# Minibinder variants against a DUF262 protein

The target was a DUF262 domain-containing protein from Bacteroidales.

Target sequence: MYKTLPLVGRSIYQLYLESCEPKTYMIPVYQRNYAWEEDEITALIKDVDDSLAKNPEGTYYIGTLVTYRRGDNVYEVIDGQQRLTTIYIILKALGVKAISNKLTYGARRASASTIQKLDNYPDLGEEVDNGIRNGYKYAEKALNDFIDSGKRDEFRSYFLNNVHIISVH

Starting binder: SDEEFEEKFNQHKEITKHVSGQAAVVLELDRVVLKKWEGLTDPDERKVLVDSMLLILRDMSKNNNIDVEKYEAVFNQ

The predicted pose of the binder on its target:
Amino acid sequence: MYKTLPLVGRSIYQLYLESCEPKTYMIPVYQRNYAWEEDEITALIKDVDDSLAKNPEGTYYIGTLVTYRRGDNVYEVIDGQQRLTTIYIILKALGVKAISNKLTYGARRASASTIQKLDNYPDLGEEVDNGIRNGYKYAEKALNDFIDSGKRDEFRSYFLNNVHIISVH
Amino acid sequence: SDEEFEEKFNQHKEITKHVSGQAAVVLELDRVVLKKWEGLTDPDERKVLVDSMLLILRDMSKNNNIDVEKYEAVFNQ
């Protein structure tokens, strides 16, 4: 087993899509509900797009993610859960489907269910986390408003491969 | 000493005040590093922490106005 450095820059692809290191991020009950609103979500999308325009080959860091390894591939999120959930929401709005088993809410049944069902938006079943539902709506709107349809593939690629988070172990 | 590290770390933050749109991320990283550093007592673990921070700062500097040399100078004194 390799020891992980205490701080590691990880792309969003490494965070959510890399198959050789399967990880599940678990947001524990003591974390507050998902609470990012339109302004925060829009700002993140626009900041990423600005960075893409300025330096398409470079990296862009969006913050830290503090985790605690609970078991084999389960990481409890100590800090950064709002950003981690927002990343998930944006990926779903960009059409990335193979990430549903990578993020869960430990004891918030509505939140966990809503995360699992985002591919079926707006049909999210009976137990819906309104914060996450609204977050998806805001992400979709911001992508439509600020990322031209002809640029979507380029934005998705940059978001996955060039946008990084600082994993704190 | 812990007080000496904190003073040099805070001086580093003043030196990097010209960081572009990544300033909030650098401030967040600084806070995380300080908290972890305070929780360690082994000098080798502290060095690995600082070295990993510097690797990230160097990666960030490819797209930003971060003066990594000033960071290195403070921590290598």

All structures and binding outcomes here were computed, not measured.

## 1. E28P and K36D

By the model's reckoning, the E28P/K36D variant was a far weaker binder than the starting design. In the binder's helix 2, E28 had hydrogen-bonded to target T64 and formed a salt bridge with target R83, while K36 had touched target V168 and hydrogen-bonded to the backbone of target H169. The variant could not be placed reliably on the target. Proline removes the carboxylate and strains a helix, and aspartate is shorter than lysine and opposite in charge, so either could have been responsible.

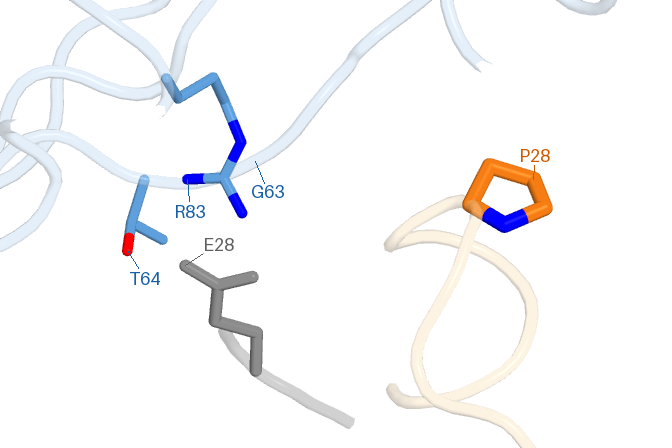
E28P near target G63, T64 and R83, with the variant laid onto the earlier pose (old side chain gray, new orange, target residues blue). Here and below, any dashes link polar atoms that lie close in one sampled model; the discussion ignores those that don't recur across predictions.

## 2. L49I and I56M

The L49I and I56M replacements, both in helix 3, seemed to hurt predicted binding. L49 had rested against target P6 and L7, but the β-branched isoleucine reached only P6. M56 kept isoleucine's contacts with target L7, V8, Y61 and I166. The pose shifted, adding some contacts from helix 2 but costing others, including binder N63's hydrogen bond to target N55. Side-chain shape may have mattered here, since both positions stayed hydrophobic.

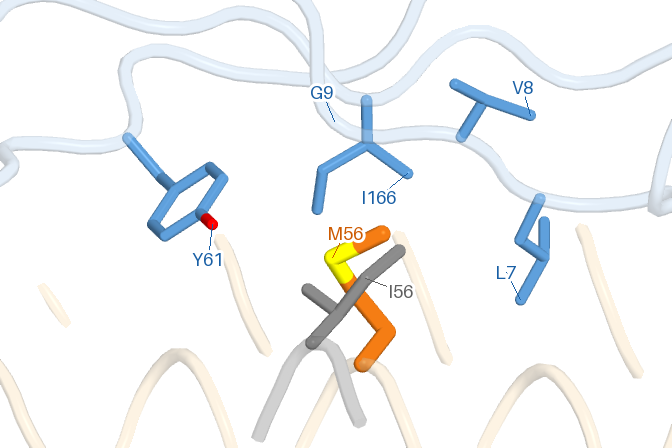
I56M among target L7, V8, G9, Y61 and I166.

## 3. D30N

D30N appeared to improve modelled binding to the target. Neither residue at this helix 2 position made steady contact with the target, so the contacts offered no explanation. Removing a negative charge may have helped indirectly. The variant became the running best.

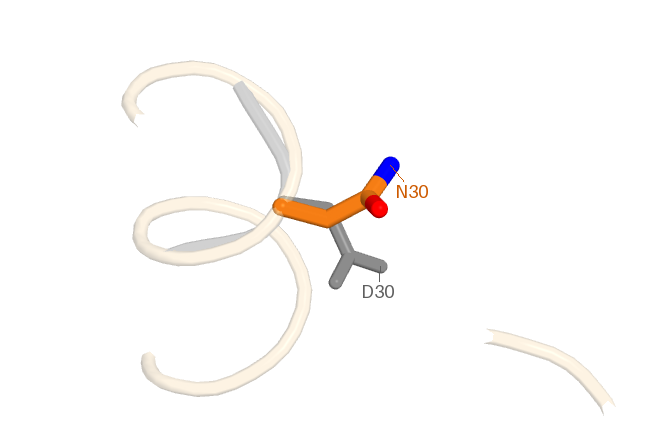
D30N, with no target residue close enough to draw.

## 4. V25L and M60F

The V25L/M60F variant was predicted to bind far more weakly than the running best. V25, in helix 2, had fitted against target Y61, I62 and G63, and leucine lost I62. In helix 3, F60 met target Y61 as methionine had. Both replacements added bulk around that tyrosine and may have crowded it, though their effects were not separated.

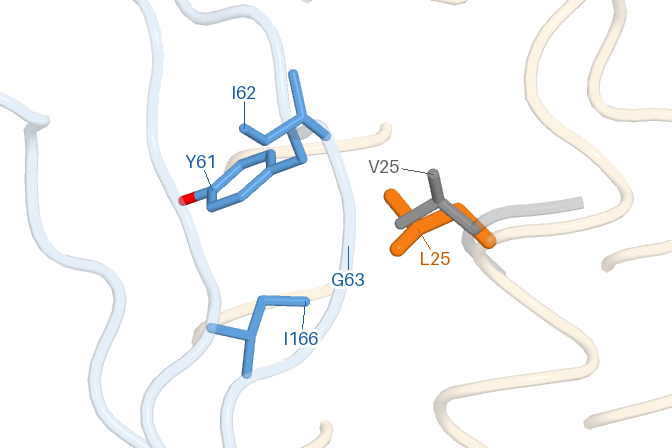
V25L beside target Y61, I62, G63 and I166.

## 5. H18G and A24K

The H18G and A24K replacements seemed to help predicted binding. Neither position 18 in helix 1 nor position 24 in helix 2 touched the target steadily, before or after. Glycine's flexibility or lysine's charge could have contributed, but the contacts did not say. Both joined D30N in the running best.

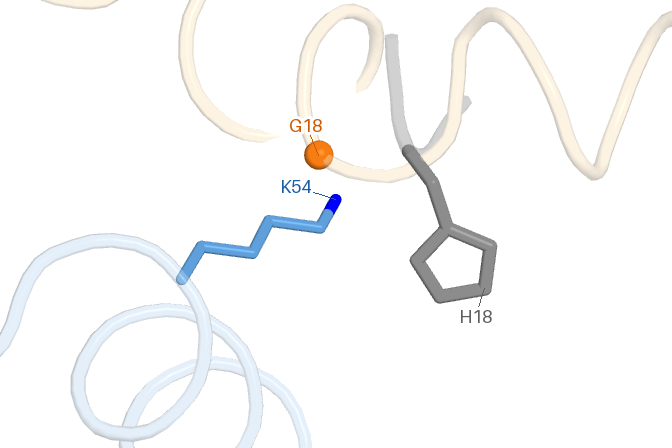
H18G near target K54, with the old binder laid onto the new pose.

## 6. E6K and V48A

E6K with V48A appeared to impair modelled binding. Position 6, in helix 1, had no lasting target contact with either charge. In helix 3, A48 still met target P6, as valine had. Binder S52 lost P6 and hydrogen-bonded to the backbone of target L7, while binder V33 and I56 both lost L7. New contacts with target V8 and G58 evidently did not compensate.

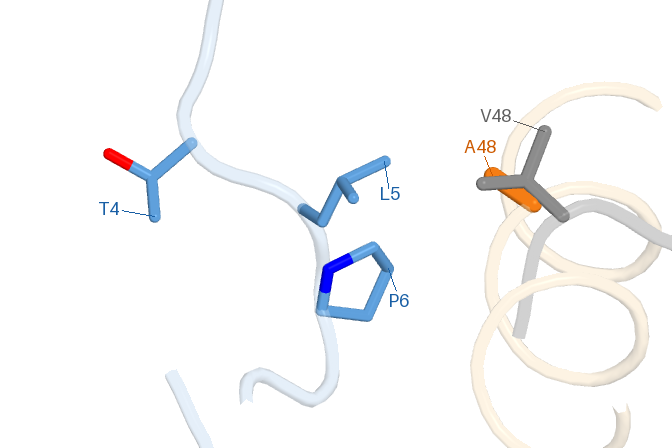
V48A beside target T4, L5 and P6.

## 7. V48A

By the model's reckoning, V48A alone gave a weaker binder than the running best, so E6K was not needed for a decline. Binder S52 again traded target P6 for a hydrogen bond to the target L7 backbone, and binder V33 again lost L7. In this design, valine's extra bulk probably helped seat helix 3 against that stretch of the target.

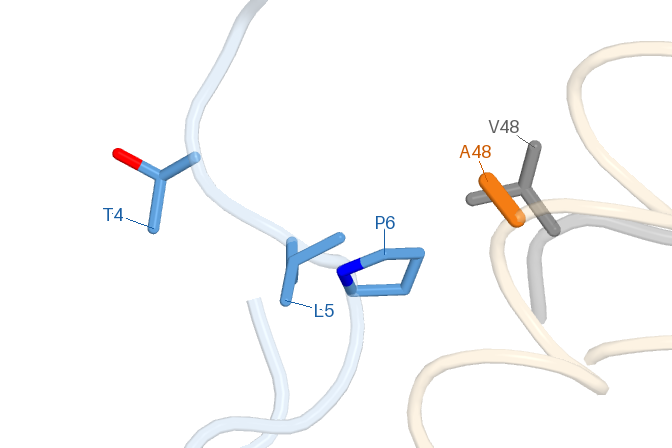
V48A, made alone, beside target T4, L5 and P6.

## 8. S52W

The S52W change seemed to hurt predicted binding. This helix 3 serine had lain against target P6 and L7. Tryptophan kept both and reached target L5, but binder V25 lost target I62. The large ring may have disturbed the fit further along the interface.

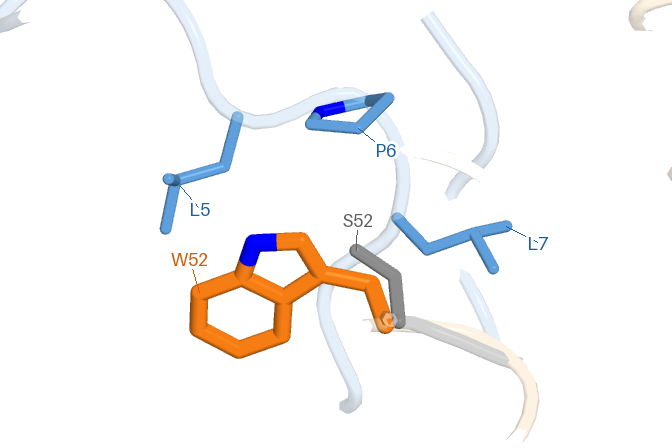
S52W against target L5, P6 and L7.

## 9. L55V

L55V appeared to have essentially no effect on modelled binding. The pose shifted, but neither side chain at this helix 3 position engaged the target steadily. The running best was unchanged.

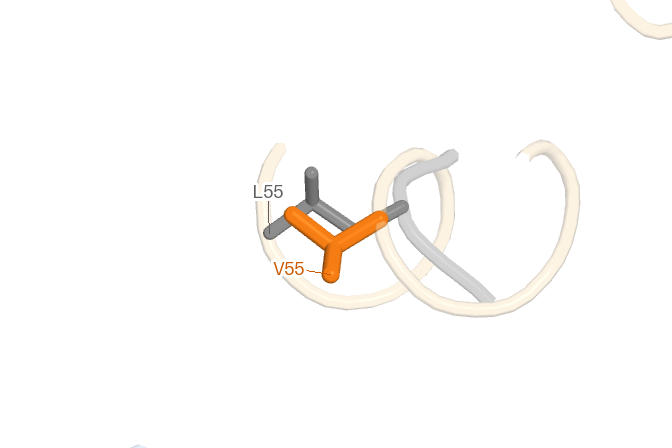
L55V, with no target residue within drawing range.

## 10. K17E and G18E

The K17E/G18E variant was computed to be a weaker binder than the running best. Neither helix 1 position held a target contact before or after, and binder I56 actually gained one with target V8, so the contacts left the decline unexplained. Added negative charge or the loss of glycine may have played a part.

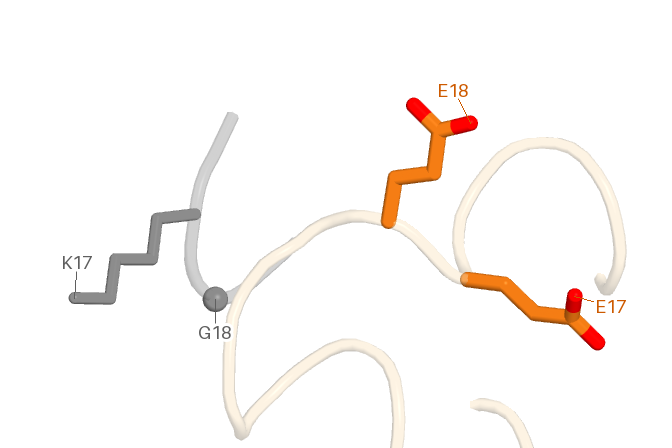
K17E and G18E, with the old binder laid onto the new pose and no target residue near enough to draw.

## 11. K17T and V32P

The K17T and V32P replacements seemed to hurt predicted binding badly. Position 17 still had no steady target contact. V32, in helix 2, had touched target T64 and V168, and proline kept only V168, although a few contacts formed elsewhere. Proline cannot donate a helical backbone hydrogen bond, which made it the likelier cause, but it was not tested alone.

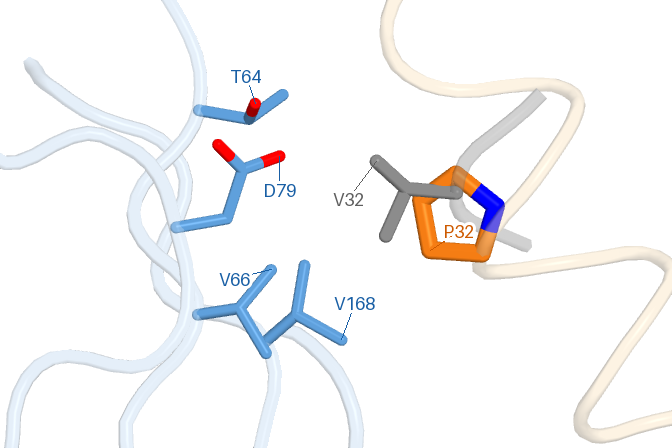
V32P near target T64, V66, D79 and V168.

## 12. E38F and L55V

E38F with L55V appeared to improve modelled binding. Neither F38 in helix 2 nor V55 in helix 3 held a target contact, and nor had the residues they replaced. Elsewhere, binder Q22, E28 and K36 gained packing against target Y61, G63 and V168, respectively. L55V alone had been neutral in the same background, which pointed to an indirect effect of E38F, alone or with the valine. Both were carried forward.

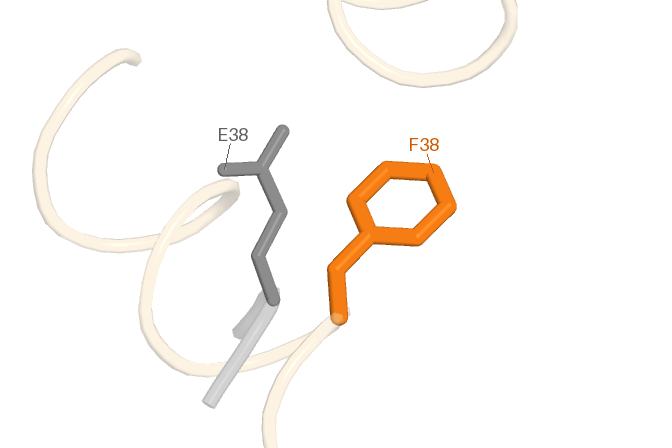
E38F, with no target residue close enough to draw.

## 13. E3K and V48A

By the model's reckoning, the E3K/V48A variant was about as good a binder as the running best. Position 3, in helix 1, made no steady target contact with either residue. A48 retained target P6, and binder S52 again lost it. This time binder V33 did not lose target L7, so the newer background, or E3K, may have cushioned the smaller side chain. Neither replacement was kept.

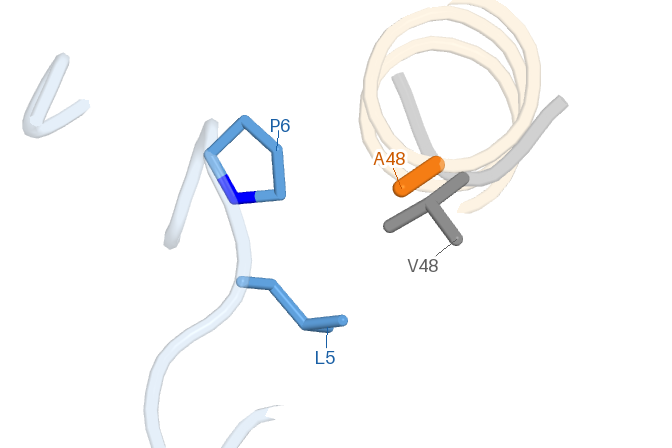
V48A beside target L5 and P6.

## 14. N63M

The N63M change seemed to do nothing to predicted binding. In the running best, this helix 3 asparagine only grazed target N55, G58 and T59, and methionine settled against N55. The position apparently did not need a polar side chain, but N63 was retained.

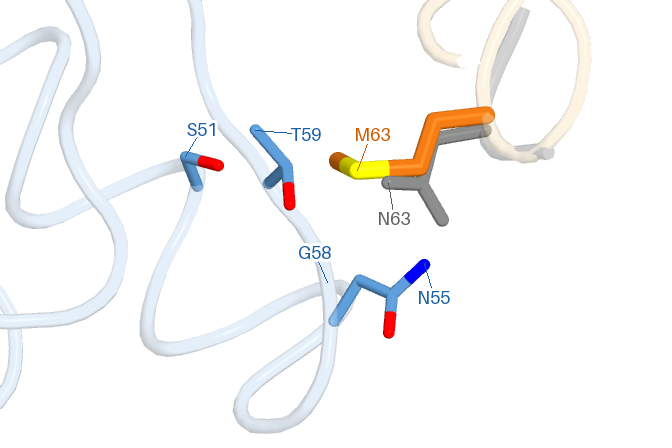
N63M near target S51, N55, G58 and T59.

## 15. V48A and M53Y

V48A with M53Y appeared to leave modelled binding about the same. In helix 3, Y53 only brushed target L7, as methionine had. A48 kept target P6 while binder S52 lost it, and binder L29 gained target T64, perhaps an even exchange. The running best stood.

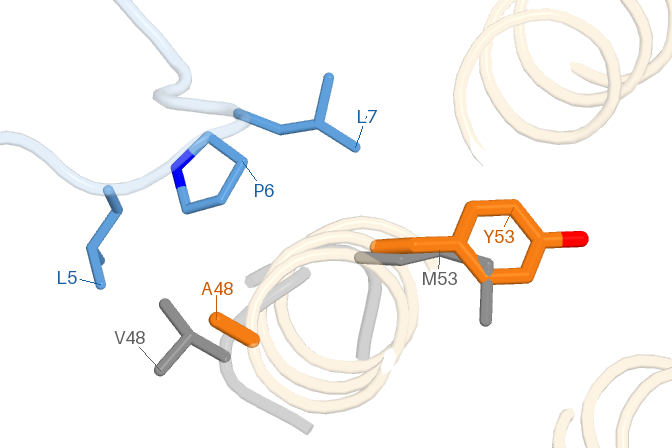
V48A and M53Y near target L5, P6 and L7.

## The final design

The best design overall was variant 12, carrying H18G, A24K, D30N, E38F and L55V. It was predicted to bind far better than the start, with a confidently modelled interface.

Final binder: SDEEFEEKFNQHKEITKGVSGQAKVVLELNRVVLKKWFGLTDPDERKVLVDSMLVILRDMSKNNNIDVEKYEAVFNQ

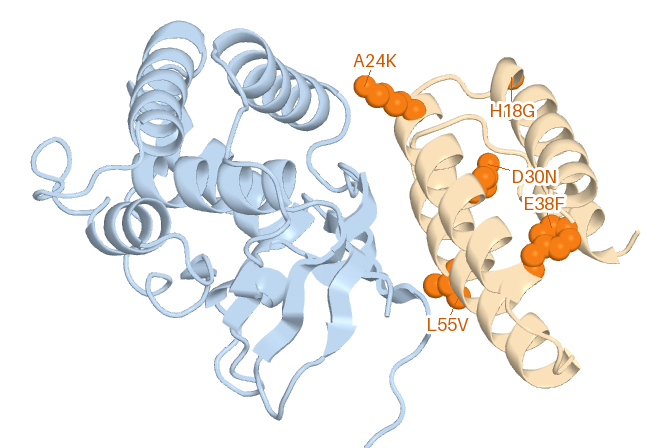
The final complex, with the target pale blue, the binder pale orange and side chains that differ from the start as orange spheres.

## What the target wants from a binder

The predictions favored keeping the original interface, since every retained replacement lay outside steady contact with the target. Moderately sized hydrophobic side chains carried much of it: binder V25, I56 and M60 around target Y61; L29, V33, V48 and L49 along target P6 and L7; and V32 against target T64 and V168. A small residue suited binder position 52. Polar groups completed the fit, with binder Q22 and D59 hydrogen-bonding to target Y61, E28 engaging target T64 and R83, and K36 reaching the target H169 backbone.

The predictions disfavored variants with proline in helix 2, extra bulk at binder position 52 or at 25 and 60 together, or the L49I/I56M pair. Alanine at 48 was at best tolerated, whereas position 63 accepted methionine. Outside the interface, variants that shed negative charge or added positive charge were sometimes favored and the K17E/G18E pair was not, but E6K and E3K came with no gain, so charge was only a tentative guide.